The target was the UPF0311 protein TMO_3130 from Tistrella.

Target sequence: MTTGFPATPPVLSPVALIEAEIGTPQELGALADGQRRIIPILGGRVSGARLAGRVLPGGADWQTVRPDGLAEIEARYTLALTEVDGAAVDALVDIRNPGMRHGPAEVLARVAAGEDVDPSLYYFRTTPRFTTGHPALGWMNRTLFVARGRRLAARVEIEVFAVG

Starting minibinder sequence: NDEVEAEFERNIPPLAAALFRNPELREAFREILAEVAAENGGKVTDDVAREALRRLFKQLRAAGQLHLLQ

Predicted complex (target, then binder):
């Protein structure tokens, strides 16, 4: 008898904190799968364990809010990295960052009003995909990531972890 | 009374969702939230938020604007 697969979950390793500055949502209204809104990404900062740099303007979250209130996140934007693992770089990294945000209605109302609510009180999780042509960053093209989000009045914070 | 409260309870999730998509509702909610918080020691709690949602719901209902929750 063989046991071909470990029971232990994959290790998550810290990579970065992305602070994305967000603009006023553009409301598209009711679609077949929910209410669609486009949330501009105006800029921001990248910092943390492995990466440093900035979020470039020009991206957005094409968000659909389901009838039950679950927000389906489809963010797309670019990072301009200046440091990777302590070494200076000059690299552009493309991000596709789908995810979900949901929670108790009263908690989400406080978040919507701009309150900095403890992020453990709601569910905000994403699965970012990073793509880059920079030769020092090939590992990003070959790694899966997960993230925990935090919604603030004018920004979203994305804590990124590499799946080991 | 009970009927209005039951209608409010059914509309809590769509009301909270509408705050993310409607800036006028969001601003009205912020004003009501501040008023309710001041009446309750200045703290914003889930009970305070629920009461603020109730007041906003009743305002929308009285104005014939419940379609905004769609």
């Amino acid at each position: 008898m063989t046991t071909g697969f470990p029971a232990t979950p994959p290790v998550l390793s810290p990579v970065a904190l992305i602070e994305a500055e967000i603009g006023t949502p553009q409301e598209l209204g009711a679609l077949a799968d929910g209410q669609r809104r486009i949330i501009p990404i105006l800029g921001g900062r990248v910092s943390g364990a492995r990466l440093a740099g900035r979020v470039l303007p020009g991206g957005a979250d094409w968000q659909t809010v389901r009838p039950d209130g679950l927000a389906e996140i489809e963010a797309r934007y670019t990072l301009a990295l200046t440091e990777v693992d302590g070494a200076a770089v000059d690299a552009l990294v493309d991000i596709r960052n789908p995810g979900m945000r949901h929670g108790p209605a009263e908690v989400l109302a406080r978040v919507a009003a701009g309150e900095d609510v403890d992020p453990s009180l709601y569910y905000f999780r994403t699965t970012p995909r990073f793509t880059t042509g920079h030769p020092a960053l090939g590992w990003m093209n070959r790694t899966l990531f997960v993230a925990r989000g935090r919604r603030l009045a004018a920004r979203v914070e994305i804590e990124v972890f590499a799946v080991g | 009374n009970d009927e209005v409260e039951a209608e409010f309870e059914r509309n809590i999730p769509p009301l909270a969702a509408a705050l993310f998509r409607n800036p006028e509702l969001r601003e009205a909610f912020r004003e009501i939230l501040a008023e309710v918080a001041a009446e309750n020691g200045g703290k914003v709690t889930d009970d305070v938020a629920r009461e603020a949602l109730r007041r906003l719901f009743k305002q929308l209902r009285a104005a014939g604007q419940l379609h905004l929750l769609q």

All structures and binding outcomes described here were computed predictions, and none was measured in an assay.

## Candidate 1: Arg21Tyr

Arg21Tyr, in the binder's first helix, gave a candidate predicted to bind far better than the starting design. The arginine had rested against target Glu27 and Gln35, whereas the tyrosine lay against Gln35 and Val65. A neutral aromatic ring probably suited the nonpolar valine better than a charged group did. The gain came even though binder Arg26 now sat near the similarly charged target Arg37. This candidate became the working design.

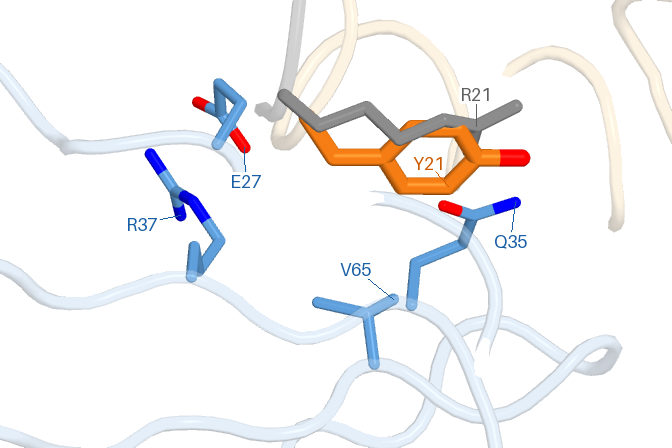
Arg21Tyr with target Glu27, Gln35, Arg37 and Val65, showing the old side chain in gray, the new one in orange and target residues in blue. In every panel, a dashed line is a polar contact in that particular model; a bond that most other predictions lack is treated as absent in the text.

## Candidate 2: Ile12Trp

With Ile12Trp in the first helix, the binder was predicted to bind far worse. The isoleucine had only grazed target Ala105, and the mutant could not be placed reliably on the target. A large, rigid ring may have been hard to accommodate there, although no contacts were available to confirm this. The mutation was dropped.

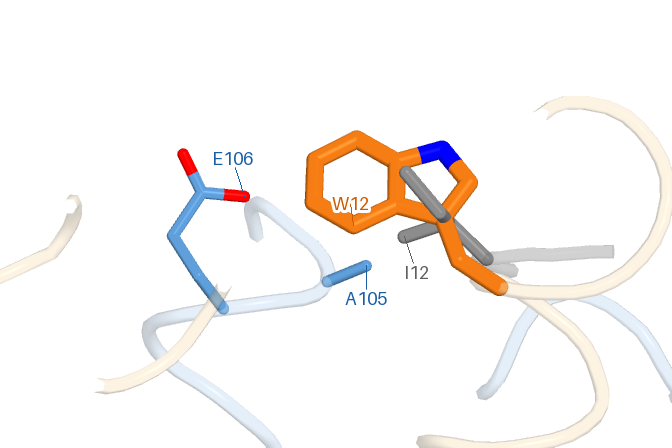
Ile12Trp beside target Ala105 and Glu106.

## Candidate 3: Phe20Lys

The first-helix mutation Phe20Lys made predicted binding far worse. Phe20 had nestled among target Leu108, Val111, Ala112, Arg101 and Arg151, while its backbone hydrogen-bonded to Arg37. With lysine, no dependable binding geometry emerged. The likely cause was the exchange of a ring that filled a largely nonpolar site for a charge that would be costly to bury. Phenylalanine stayed.

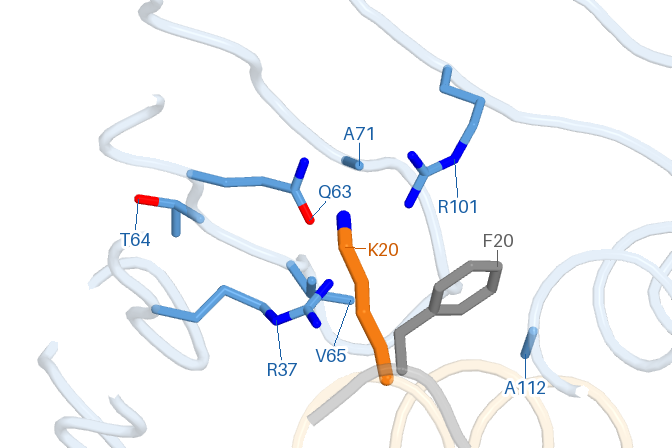
Phe20Lys laid onto the working design's pose, with target Arg37, Val65, Arg101 and Ala112 among the residues drawn.

## Candidate 4: Asn1Ser, Ile12Arg and Leu53Met

A candidate combining Asn1Ser, Ile12Arg and Leu53Met was predicted to bind better. Arg12 made fuller contact with target Ala105 than isoleucine had and formed a salt bridge with Glu106. In the third helix, Met53 kept leucine's contact with target Ala109 and also reached Ala105 and Glu106. The binder's first residue made no lasting contact in either form. Charge pairing, broader packing or both could have supplied the gain, and all three mutations entered the working design.

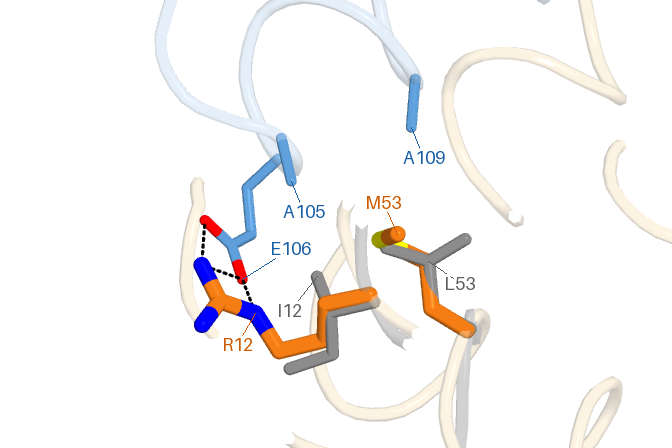
Leu53Met and Ile12Arg with target Ala105, Glu106 and Ala109.

## Candidate 5: Gln70Asn

Gln70Asn, at the binder's C-terminus, left predicted binding about the same. The glutamine had brushed target Gln35, and the asparagine made a backbone hydrogen bond to it. Such a bond requires no particular side chain and may have been worth little at the end of the chain. The working design kept Gln70.

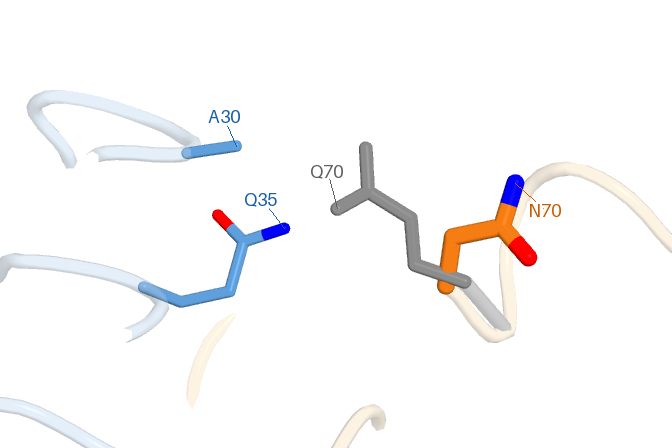
Gln70Asn with target Ala30 and Gln35.

## Candidate 6: Pro13Leu

After Pro13Leu in the first helix, the binder was predicted to bind better. Proline had touched target Asp68, and leucine held that contact while extending to Ala105. The added nonpolar contact plausibly helped, as might the replacement of proline, which lacks the amide hydrogen used in helical hydrogen bonds. Leu13 was carried forward.

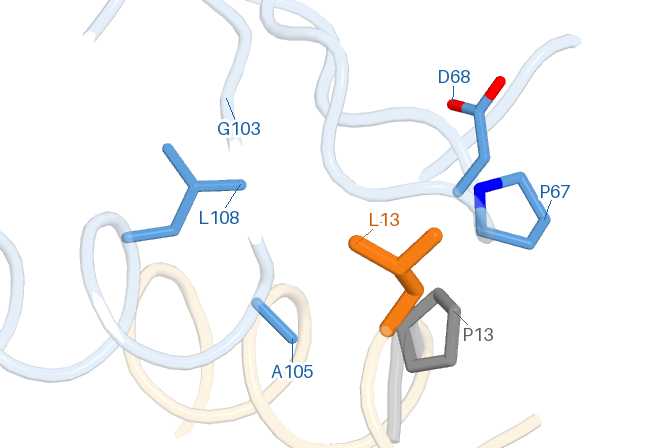
Pro13Leu with target Pro67, Asp68, Gly103, Ala105 and Leu108.

## Candidate 7: Phe29Asn

Predicted binding was worse with Phe29Asn, in the second helix. The phenyl ring had covered target Ala109 and Ala113, but asparagine only skimmed Ala109. A short polar side chain was presumably a poor partner for these exposed methyl groups, and a new contact between binder Ala49 and target Glu106 did not make up the difference. Phe29 was retained.

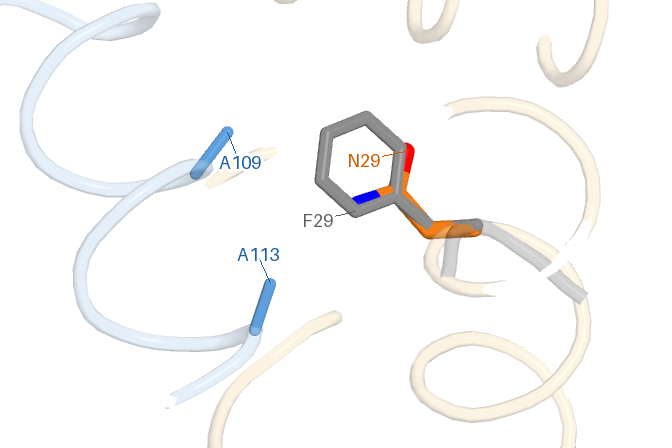
Phe29Asn beside target Ala109 and Ala113.

## Candidate 8: Arg50Met

The candidate carrying Arg50Met in the third helix was predicted to bind worse. Methionine still touched target Glu106 but could not reproduce arginine's salt bridge to it. Binder Arg12 also lost its bridge to that glutamate, and the negatively charged binder Asp46 now lay close to its charge. Arg50 therefore seemed to balance an acidic part of the interface, and it was kept.

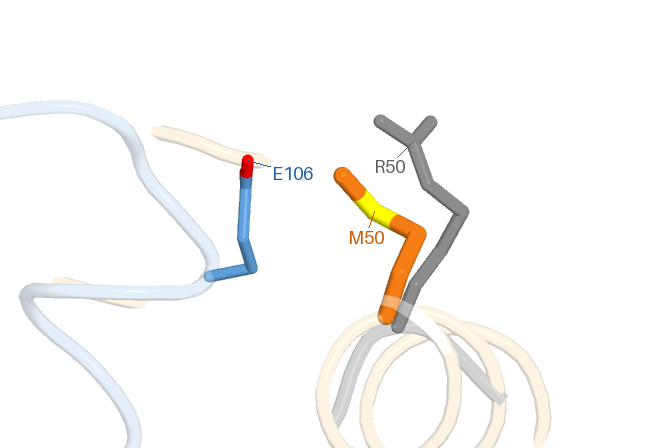
Arg50Met with target Glu106.

## Candidate 9: Arg12Pro, Tyr21Arg and Met53Leu

Together, Arg12Pro, Tyr21Arg and Met53Leu yielded a candidate predicted to bind far worse. Pro12 still met target Ala105 but formed no salt bridge with Glu106, and it may have strained the helix. Arg21 traded target Val65 for Glu27, while Leu53 lost contact with target Glu106, which binder Ala49 now touched. This candidate alone could not apportion the loss among the mutations, and none was adopted.

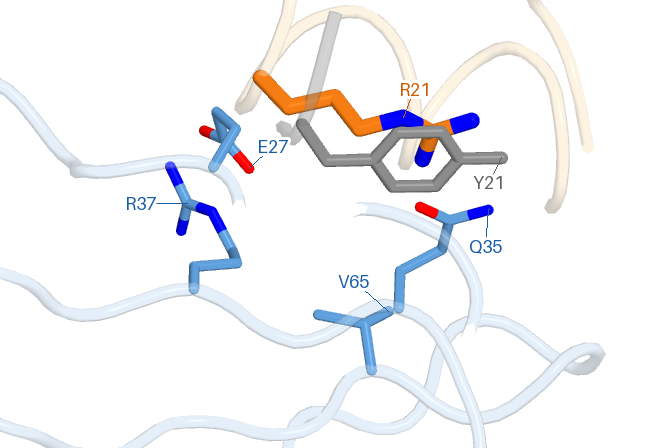
Tyr21Arg with target Glu27, Gln35, Arg37 and Val65.

## Candidate 10: Leu13Lys, Arg30Leu and Met53Trp

When Leu13Lys, Arg30Leu and Met53Trp were combined, the binder was predicted to bind far worse. Its position on the target became uncertain, so only the former contacts offered clues. Lysine put a charge where Leu13 had met target Asp68 and Ala105. In the second helix, leucine could not supply Arg30's hydrogen bond to the backbone of target Ala113. Tryptophan added bulk where Met53 had lain along target Ala105, Glu106 and Ala109. Any of these might have mattered, and all were discarded.

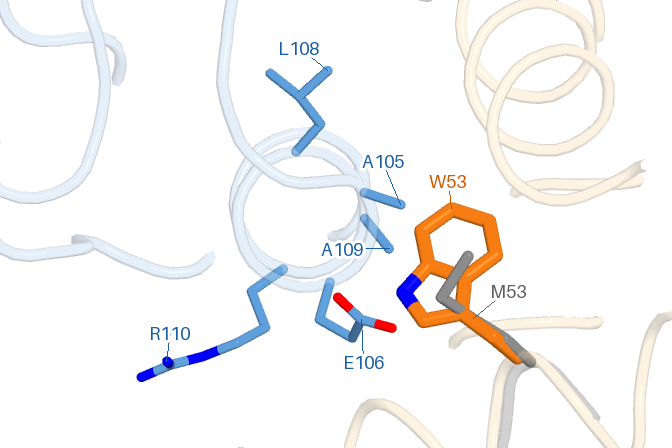
Met53Trp laid onto the working design's pose, with target Ala105, Glu106, Leu108, Ala109 and Arg110.

## Candidate 11: Tyr21Leu

Tyr21Leu produced a binder predicted to bind worse. Leucine preserved the contacts with target Gln35 and Val65 and added one with Arg37, while binder Arg26 no longer sat near that arginine's charge. These contacts did not explain the decline. Tyrosine's broad, flat ring may simply have fitted the surface more closely, and it remained in the working design.

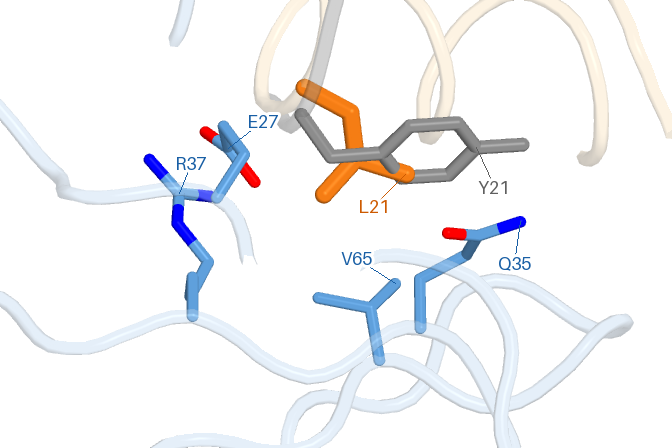
Tyr21Leu with target Glu27, Gln35, Arg37 and Val65.

## Candidate 12: Tyr21Arg

On its own, the reversion Tyr21Arg made predicted binding far worse. Arginine kept target Gln35 but lost Val65, and the neighboring binder Phe20 lost its contact with target Arg151. The result mirrored candidate 1 and showed that this mutation could have sufficed for the large decline in candidate 9, without proving its companions harmless. Tyr21 stayed.

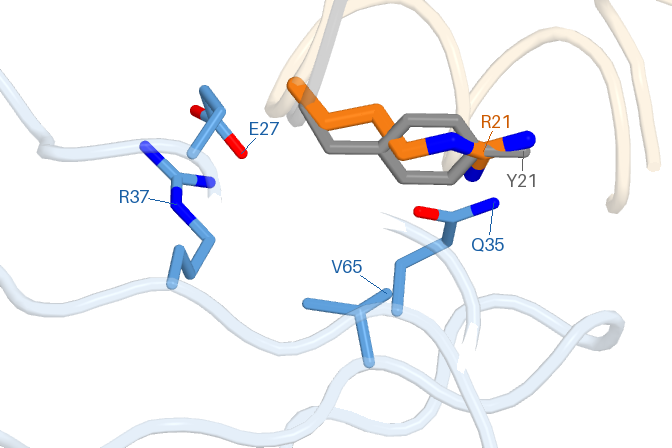
Tyr21Arg beside target Glu27, Gln35, Arg37 and Val65.

## Candidate 13: Val44Ala

With Val44Ala, in the loop before the third helix, the binder was predicted to bind about as well as before. Valine had leaned against target Arg110 and Glu115 and made a backbone hydrogen bond to Arg110, whereas alanine made only glancing contact with either. Those interactions apparently contributed little overall. The working design was left unchanged.

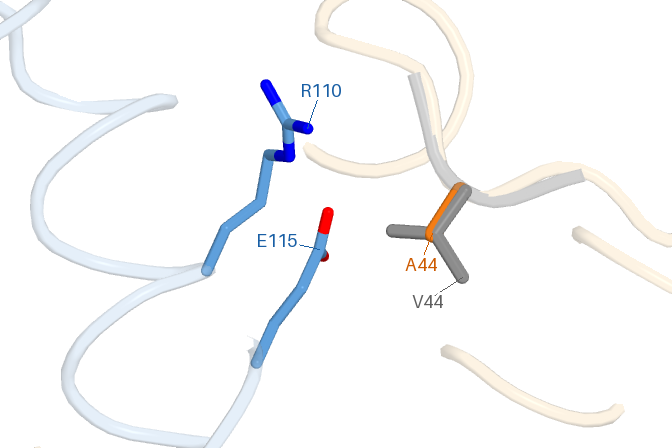
Val44Ala with target Arg110 and Glu115.

## Candidate 14: Arg30Lys

Arg30Lys made no appreciable difference to predicted binding. Lysine remained against target Ala113 but lacked arginine's hydrogen bond to its backbone. The bond thus appeared dispensable, at least while a long, positively charged side chain occupied the position. The mutation was not taken forward.

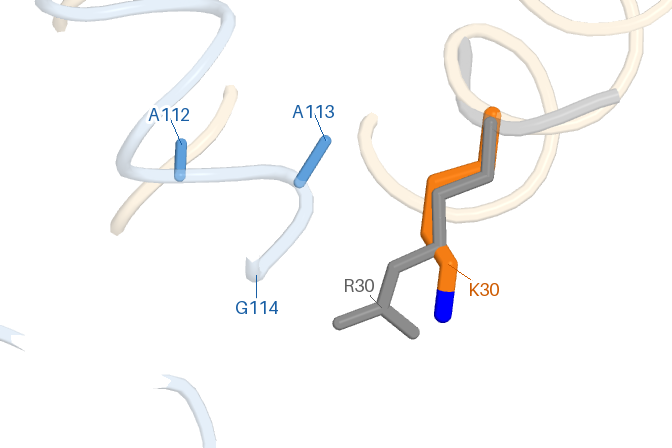
Arg30Lys with target Ala112, Ala113 and Gly114.

## Candidate 15: Ala16Leu, Phe20Trp and Arg50Ser

The candidate with Ala16Leu, Phe20Trp and Arg50Ser was predicted to bind far worse. In the first helix, Leu16 reached beyond target Ala105 to Leu108 and Ala109, while Trp20 kept most of phenylalanine's contacts but lost Leu108. Ser50 could not form the salt bridge with target Glu106. Binder Leu13 and Met53 also parted from target Ala105 and Glu106, respectively. Crowding and lost charge pairing were both plausible causes, and the whole set was rejected.

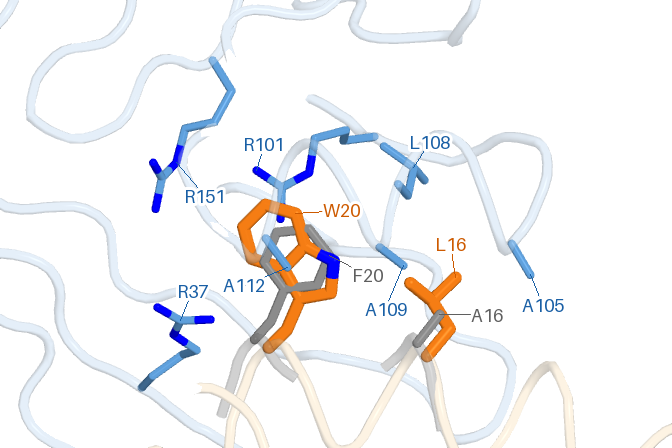
Phe20Trp and Ala16Leu with target Arg37, Arg101, Ala105, Leu108, Ala109, Ala112 and Arg151.

## Candidate 16: Arg12Gln, Tyr21Ile and Arg30Tyr

Introducing Arg12Gln, Tyr21Ile and Arg30Tyr led to far worse predicted binding. Gln12 scarcely reached target Ala105 and made no salt bridge with Glu106, whose negative charge now lay near that of binder Asp46. Tyr30 lacked the hydrogen bond to target Ala113 and only brushed that residue. Ile21 still touched target Gln35 and Val65, although candidate 11 had suggested that these contacts alone did not replace tyrosine. The individual effects remained unresolved, and the mutations were set aside.

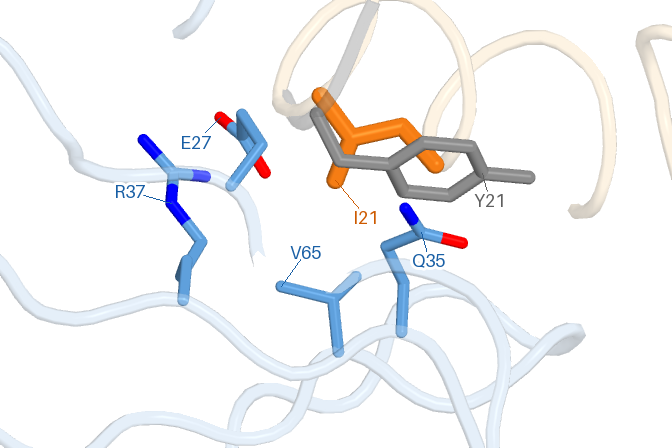
Tyr21Ile with target Glu27, Gln35, Arg37 and Val65.

## Candidate 17: Pro14Gln, Leu19Trp and Phe20Trp

With Pro14Gln, Leu19Trp and Phe20Trp, all in the first helix, the binder was predicted to bind far worse. Pro14 had lightly touched target Pro67, Leu19 had rested on target Ala109, and Phe20 had occupied the site around target Leu108. No trustworthy arrangement of the mutant complex was found. Adjacent tryptophans may have been too bulky, but no single mutation could be blamed, and none was kept.

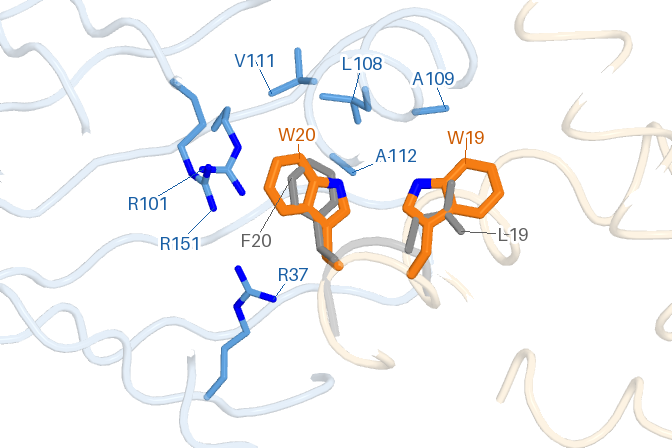
Phe20Trp and Leu19Trp with target Arg37, Arg101, Leu108, Ala109, Val111, Ala112 and Arg151.

## The final design

The best design overall was candidate 6, which carried Asn1Ser, Ile12Arg, Pro13Leu, Arg21Tyr and Leu53Met. It was predicted to bind far better than the starting design, and its interface was modelled with confidence.

Final sequence: SDEVEAEFERNRLPLAAALFYNPELREAFREILAEVAAENGGKVTDDVAREAMRRLFKQLRAAGQLHLLQ

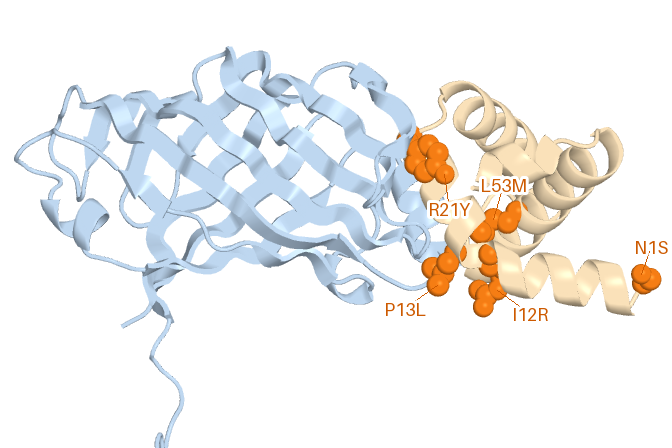
The whole final complex, with the target in pale blue, the binder in pale orange and the side chains that differ from the start as orange spheres.

## What the predictions favored

The clearest preference was for neighboring aromatic residues on the binder's first helix. Phe20 occupied the site formed by target Leu108, Val111, Ala112, Arg101 and Arg151, and Tyr21 covered Gln35 and Val65 on the target's strands. At binder position 21, tyrosine was preferred to leucine and strongly preferred to arginine.

Along the target helix, the predictions favored nonpolar cover for Ala105, Ala109 and Ala113. Single mutations supported binder Leu13 and Phe29 in this role. Binder Ala16, Leu19 and Met53 lined the same surface but were changed only in combinations. Target Glu106 was best met by positive charge, from binder Arg50 and possibly Arg12, while binder Asp46, which was never varied, paired with target Arg110. Conservative changes at binder positions 30, 44 and 70 mattered little, even when a hydrogen bond came or went.

The predictions argued against lysine at binder position 20, a short polar residue at 29 and loss of the positive charge at 50. They also counselled caution with bulk: every candidate that introduced tryptophan was predicted to bind far worse, although only at position 12 was it tested alone.